# Side-chain choices in a minibinder against YALI0C19448p

The target is YALI0C19448p, from Saccharomycetales.

Target sequence: MLARHISKQAVRHASNLSLENAGPLMSGLARVVQPDKKEKVSPIQVKGLKRFWEELAVKDLENGNITVTLGGKSLRTMGQHDLILPATKKPLAHLLMHEWQVLPSLKLKNHSVPLTSLVSRAIDISKSPAVRDAAIKDIMPYIDTDALLIFEPSDSYQGRLRAAQENDFRPVIADAEKFWGVTLKSMDSDKGLLGNRQTAEDKEAVKQWAYTLSPWQLAALERATLTSKSFICGAFLISGKLTPTQVAELVGLETKFQVERWGEVEDTHDVDFCDIRRHLASCSLLARM

Starting minibinder: MTREERILELIRIALKYFGGLDPTPEETAEFDPQESVDAFDALSDEKLDIIQYLVEDLAAQME

Predicted structure:
């Protein structure tokens, strides 16, 4: 077992995007969800699950903008803004409503509201240059230690993991170099565990590209980068160059070899893979819709 | 498949795979999907294709 235990952390970090880890978002939603004294509509029950909230709706505002209401009250963002979408994003508002309609009321650590969370983040980014600057600043370090730029020792798993990395990572790295006009350095674990840093010029090129993104694209990039531990995968996910499954396979490559060596590890492994792909799909949808 | 049928199927698949549930036809009818269908009908065919591709990618890996 090797330095690539970090890629297992990428999978665990996606799982940590549960409602507990989305605490500030849930705080804003909790204000909206707080029960009125009057109950009007029975909970929608899906296959024996019961939700405590009564009614979700997409509401047209007088100015033509769209909001999503829960119990007649507009959802709110983490930054204390009403969750308001332009009319052109009305289909997205309906997907947010459906996200809440199917949300189980119990054990929500792995069942978050990723589209709602992303929209909340995008609105807050759009409202504050400081929030936008911080979002970019927080994800830029991942281009130095990108999960795709860390190559495992050639003697692990009889060389099969390193061979798979060479086959799968190298083409994506080459495409990223063309995309940004940069030369990306990799960390080779056969040469020790030294840190990896891109040149300041190359980081600036990537950063300038990130500043061209819309608030929706940047929110999606931020989430995808944190979920996958790969800025490259995040950028290619939001641009449609990689699918959610392709990203999950790339960043989960070492985990795949661990499962083959030790067999099935637990009853919940399918849930963990579904959670990461669900979050990545939400990012791609937000960025490309 | 008609455009409306395609949209209804996308909504059904989204409920199944985003929530991990398999709603019955009766449960799906509770949502009054016509408003959602009307909203999605405003999308270009290109955007519907993107949504369909993402939903199908997710569905193929969860089976």

Every structure and every change in binding described here is computed, and none is measured.

## E27F+A39M

What happens when the binder takes two large hydrophobic side chains, E27F+A39M? The pair is predicted to impair binding, so the start remains the running best. Binder E27 only grazes the target, while A39, in helix 3, nestles against target K90, P91 and H94. Methionine may crowd that spot, but the variant cannot be placed reliably, and either substitution could be responsible.

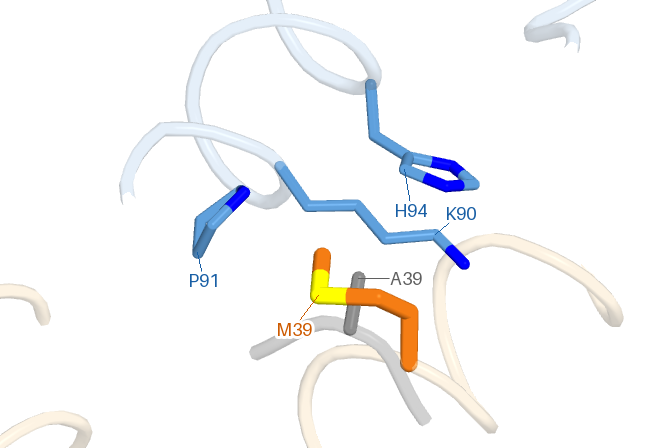
A39M beside target K90, P91 and H94, with the old side chain gray, the new one orange and target residues blue. Each close-up shows one of several predicted models, with close polar atoms joined by dashes; the text goes by what most predictions agree on, which may be fewer bonds.

## K47M

How does K47M, in binder helix 4, fare? It is expected to reduce affinity and is dropped. The lysine donates a hydrogen bond to the backbone of target M289. Methionine has similar reach but no donor, a plausible cause, although the variant's binding geometry is uncertain.

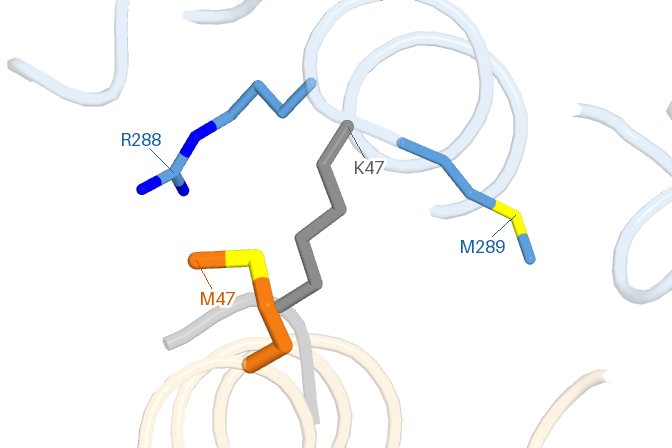
K47M laid onto the earlier design's pose, near target R288 and M289.

## E35N+A39G

What about E35N+A39G, both in helix 3? This variant is predicted to be damaging, and the start stands. Binder E35 merely brushes target H94. Glycine removes the methyl group that A39 rests on target K90, P91 and H94, and it tends to loosen helices. That may explain the loss, but the substitutions are not separated and no dependable pose emerges.

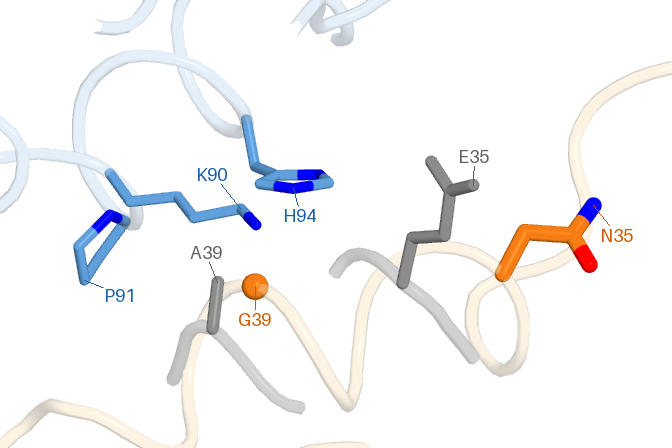
E35N+A39G with target K90, P91 and H94.

## F18L

What does F18L do in helix 1? It is predicted to improve binding and becomes the running best. The phenylalanine skims target R278 and S282, whereas leucine settles against A281 and S282. A smaller, branched side chain seems to fit this helical surface better. Elsewhere, binder F40 gains target M289, and binder D57 loses its hydrogen bond to the backbone of target T245.

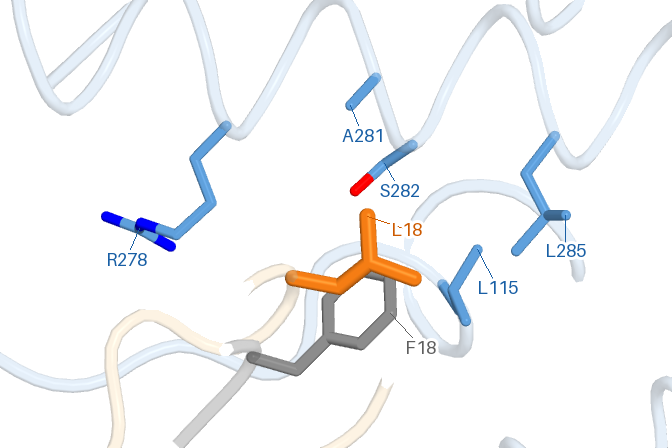
F18L among target L115, R278, A281, S282 and L285.

## Y53W

Does enlarging a helix 4 ring with Y53W help or hurt? The substitution is expected to reduce affinity, so tyrosine stays. Both rings lie against target T243, and binder M62 even picks up target C274. The contacts do not explain the loss.

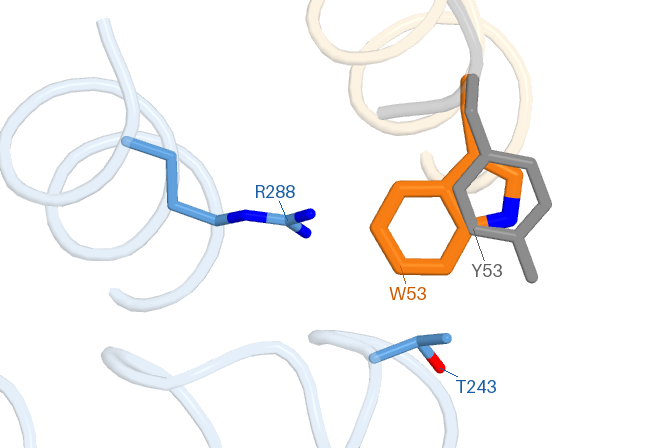
Y53W next to target T243 and R288.

## I11N

And if I11N makes a helix 1 position polar? Binding is predicted to be severely impaired, and I11 is retained. The isoleucine leans on target H98, and the variant has no trustworthy placement. Asparagine probably gives up that nonpolar contact and may also unsettle the binder's own fold.

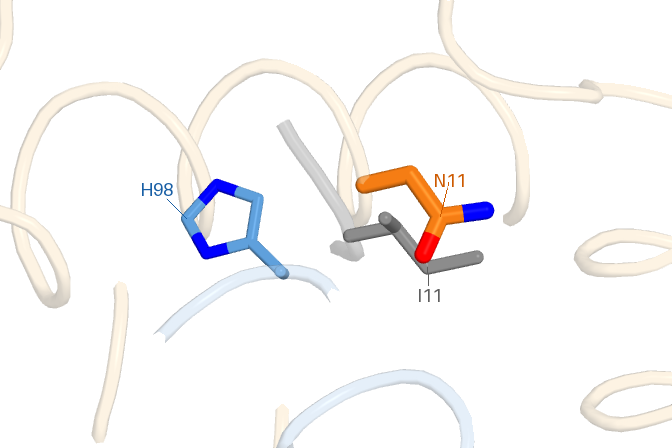
I11N beside target H98.

## I51F

What follows from I51F in helix 4? It is expected to enhance affinity and joins F18L in the running best. Isoleucine reaches only target M289, while phenylalanine spans L95, L285 and M289. Covering this hydrophobic patch may be what helps in this background, even as binder F40 loses its hold on target M289.

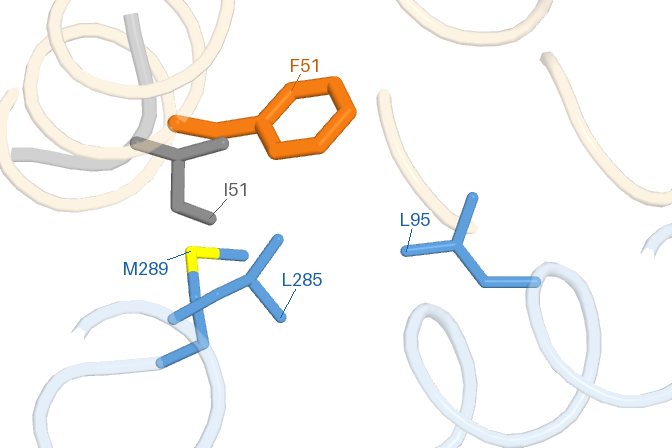
I51F with target L95, L285 and M289.

## A39D+K47Y

How does the binder respond to A39D+K47Y? The combination is predicted to be highly damaging and is discarded. Aspartate puts a charge where alanine fits closely against target K90, P91 and H94. Tyrosine removes the amine that now hydrogen-bonds to the backbone of target R288. Either could be costly, but the modelled complex is too uncertain to show the new contacts.

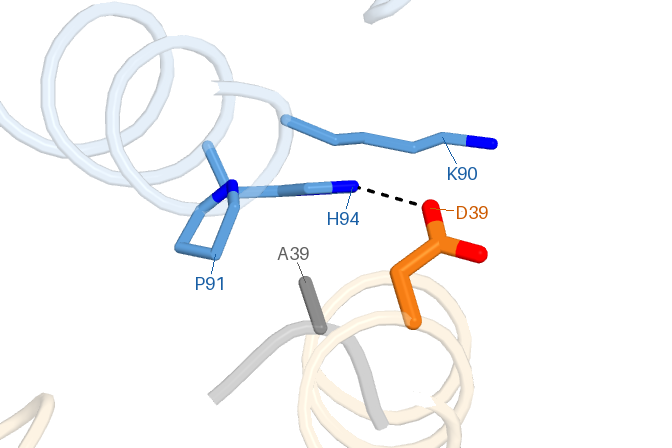
A39D facing target K90, P91 and H94.

## L54Q+L58F

What comes of replacing two helix 4 leucines, L54Q+L58F? Affinity is expected to fall sharply, leaving the running best unchanged. Binder L54 sits against target P244, S284 and L285; glutamine keeps L285 and hydrogen-bonds to S284 but leaves P244. At binder position 58, phenylalanine keeps target A281 and trades R277 for L285. Binder K47 also loses its bond to target R288. New hydrogen bonds may not repay the cost of stripping water from an amide, though the blame cannot be assigned to glutamine alone.

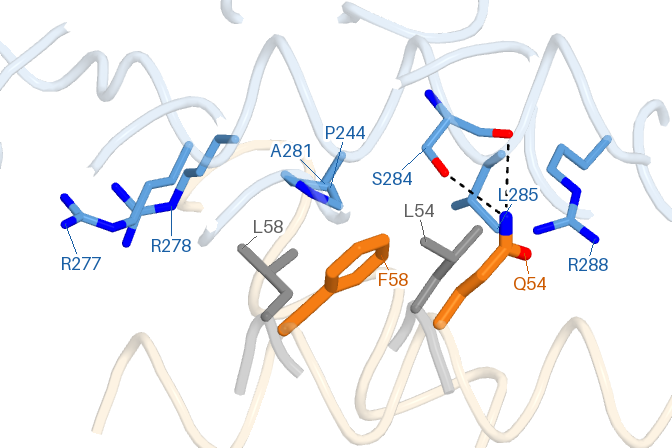
L54Q+L58F among target P244, R277, A281, S284 and L285.

## G19F

Suppose G19F puts a ring on helix 1: what then? The substitution is predicted to be advantageous and is carried forward. Glycine hardly meets the target, whereas phenylalanine contacts target L95, H98, E99, V102 and L115. It appears to fill vacant space, which would outweigh the contacts lost by binder L18, P23 and F31 with target S282, V102 and Q101, respectively.

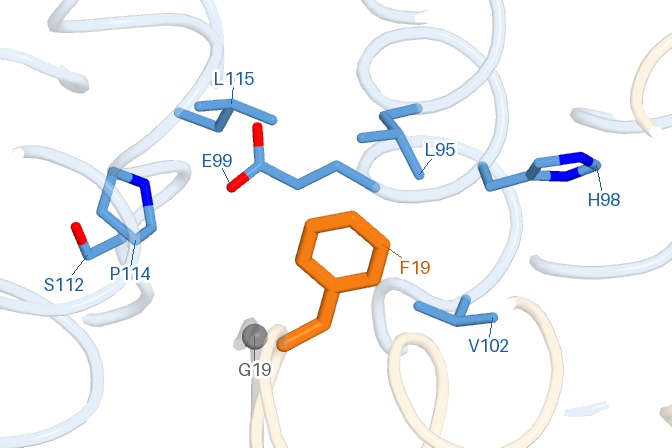
G19F with target L95, H98, E99, V102 and L115.

## L54I+Q61A

Where does L54I+Q61A, again in helix 4, lead? It is predicted to improve binding, making a new running best. Isoleucine keeps target S284 and L285 and exchanges P244 for A281, while alanine largely gives up the glutamine's contacts with target T245 and R277. The binder shifts, its D57 hydrogen-bonds to target T243 and the backbone of T245, and its F40 regains target M289. The benefit may come from this reseating, with neither substitution isolated.

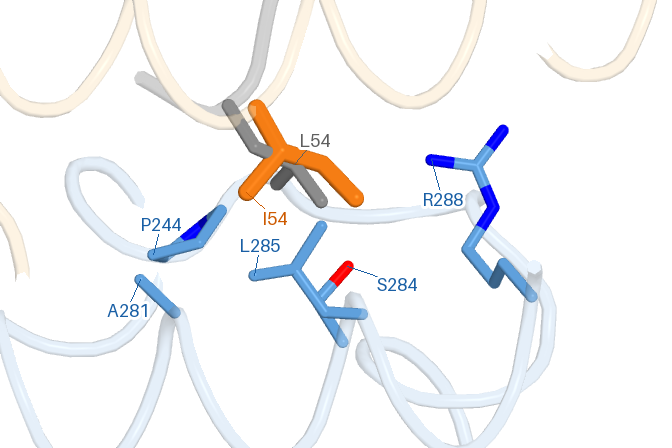
L54I near target P244, A281, S284 and L285.

## E27A+I54V

What is the effect of trimming two side chains, E27A+I54V? Predicted binding is essentially unchanged, and neither is adopted. Binder position 27, in helix 2, has no lasting target contact either way. Valine holds target A281 and L285 but loses S284. The binder also moves, and its E30 forms a salt bridge with target R51, which may compensate.

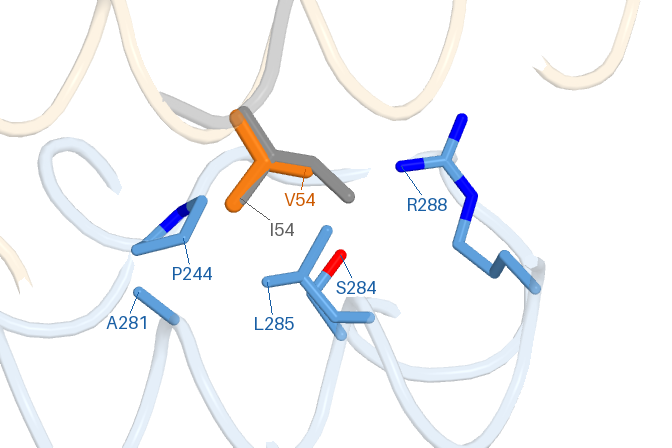
I54V alongside target P244, A281, S284 and L285.

## P23L+D32V

How do two loop substitutions, P23L+D32V, play out? Together they are expected to enhance affinity, and both enter the running best. Neither old residue engages the target steadily here. Leucine only brushes target V41, but valine rests on H98. In the altered pose, binder P33 meets target M97 and binder A39 meets target P91, while binder S36, F40 and L58 each shed a contact. Nonpolar cover around target M97 and H98 is a plausible source of the gain, though the credit belongs to the pair.

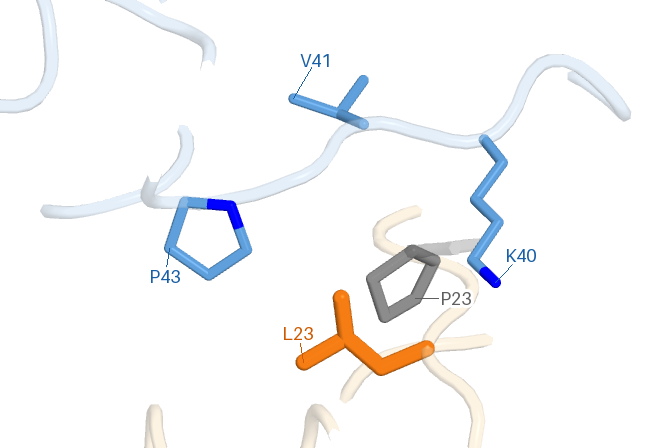
P23L near target K40, V41 and P43.

## F51V

What does F51V change in helix 4? It is predicted to be tolerated, with no clear difference, so the running best keeps F51. Valine retains target L285 and M289 but misses L95. Binder F40 regains target M289, perhaps compensating, while binder P33 loses target M97. The ring that outperformed isoleucine earlier thus seems dispensable in this setting.

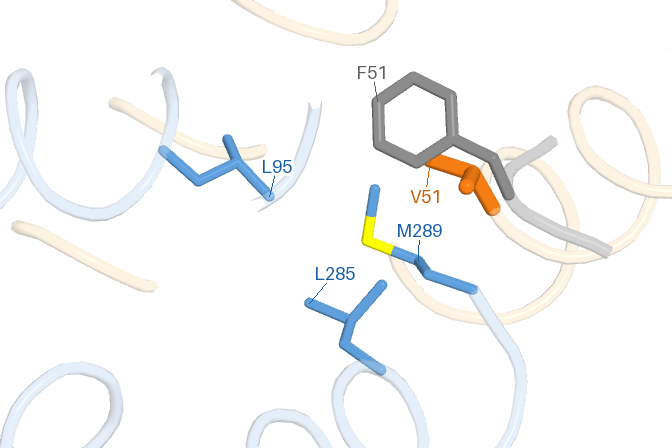
F51V beside target L95, L285 and M289.

## L21E+A61E

What do two added negative charges, L21E+A61E, bring? Affinity is expected to stay about level, and the variant is set aside. In its loop, binder E21 keeps the leucine's contact with target V102 and adds L49. In helix 4, E61 keeps the alanine's contact with target T245 and adds R277, but lies near target E249. Binder D22 and E27 also engage target K47, and binder F31 reaches target V102. Charge repulsion and the cost of burying carboxylates may cancel these additions.

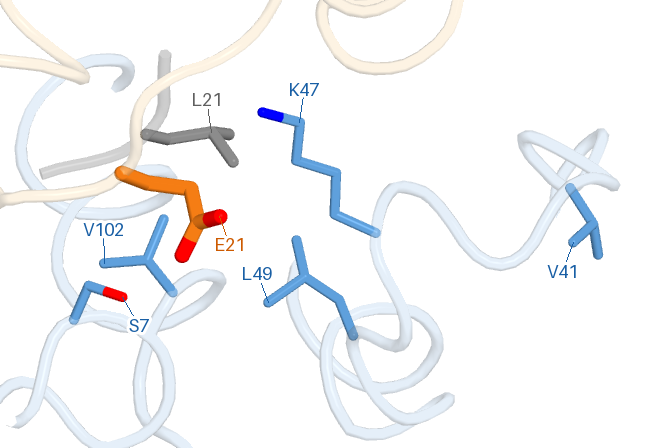
L21E with target V41, K47, L49 and V102.

## The resulting design

The overall best carries F18L+G19F+P23L+D32V+I51F+L54I+Q61A. It is predicted to bind far better than the start, with a confidently modelled interface.

Final sequence: MTREERILELIRIALKYLFGLDLTPEETAEFVPQESVDAFDALSDEKLDIFQYIVEDLAAAME

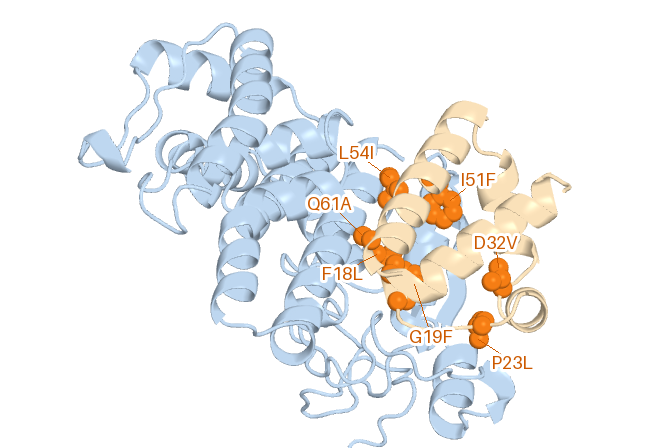
The whole final complex, with the target pale blue, the binder pale orange and side chains that differ from the start as orange spheres.

## What does this target want from a binder?

The predictions favor nonpolar coverage of two helical stretches of the target. Along target K90 to V102, they favor an aromatic ring at binder position 19 and a hydrophobic residue at 11, supported by L15, F40 and a small alanine at 39. Binder V32, introduced together with L23, extends this surface. Along target R277 to M289, they favor leucine over phenylalanine at binder position 18, a branched aliphatic residue at 54, and phenylalanine at 51, where valine also serves in the final background.

Polar binder residues supply the modelled hydrogen bonds: S36 to target H94, K47 to the backbone of target R288, and D57 to target T243 and T245.

In the binder, the predictions disfavor asparagine at 11, tryptophan at 53 and removing the lysine at 47. They also disfavor L54Q+L58F and every variant that replaces A39, although that evidence comes only from paired substitutions. Extra contacts alone do not ensure better predicted binding; the side chain's shape and polarity appear to matter as well.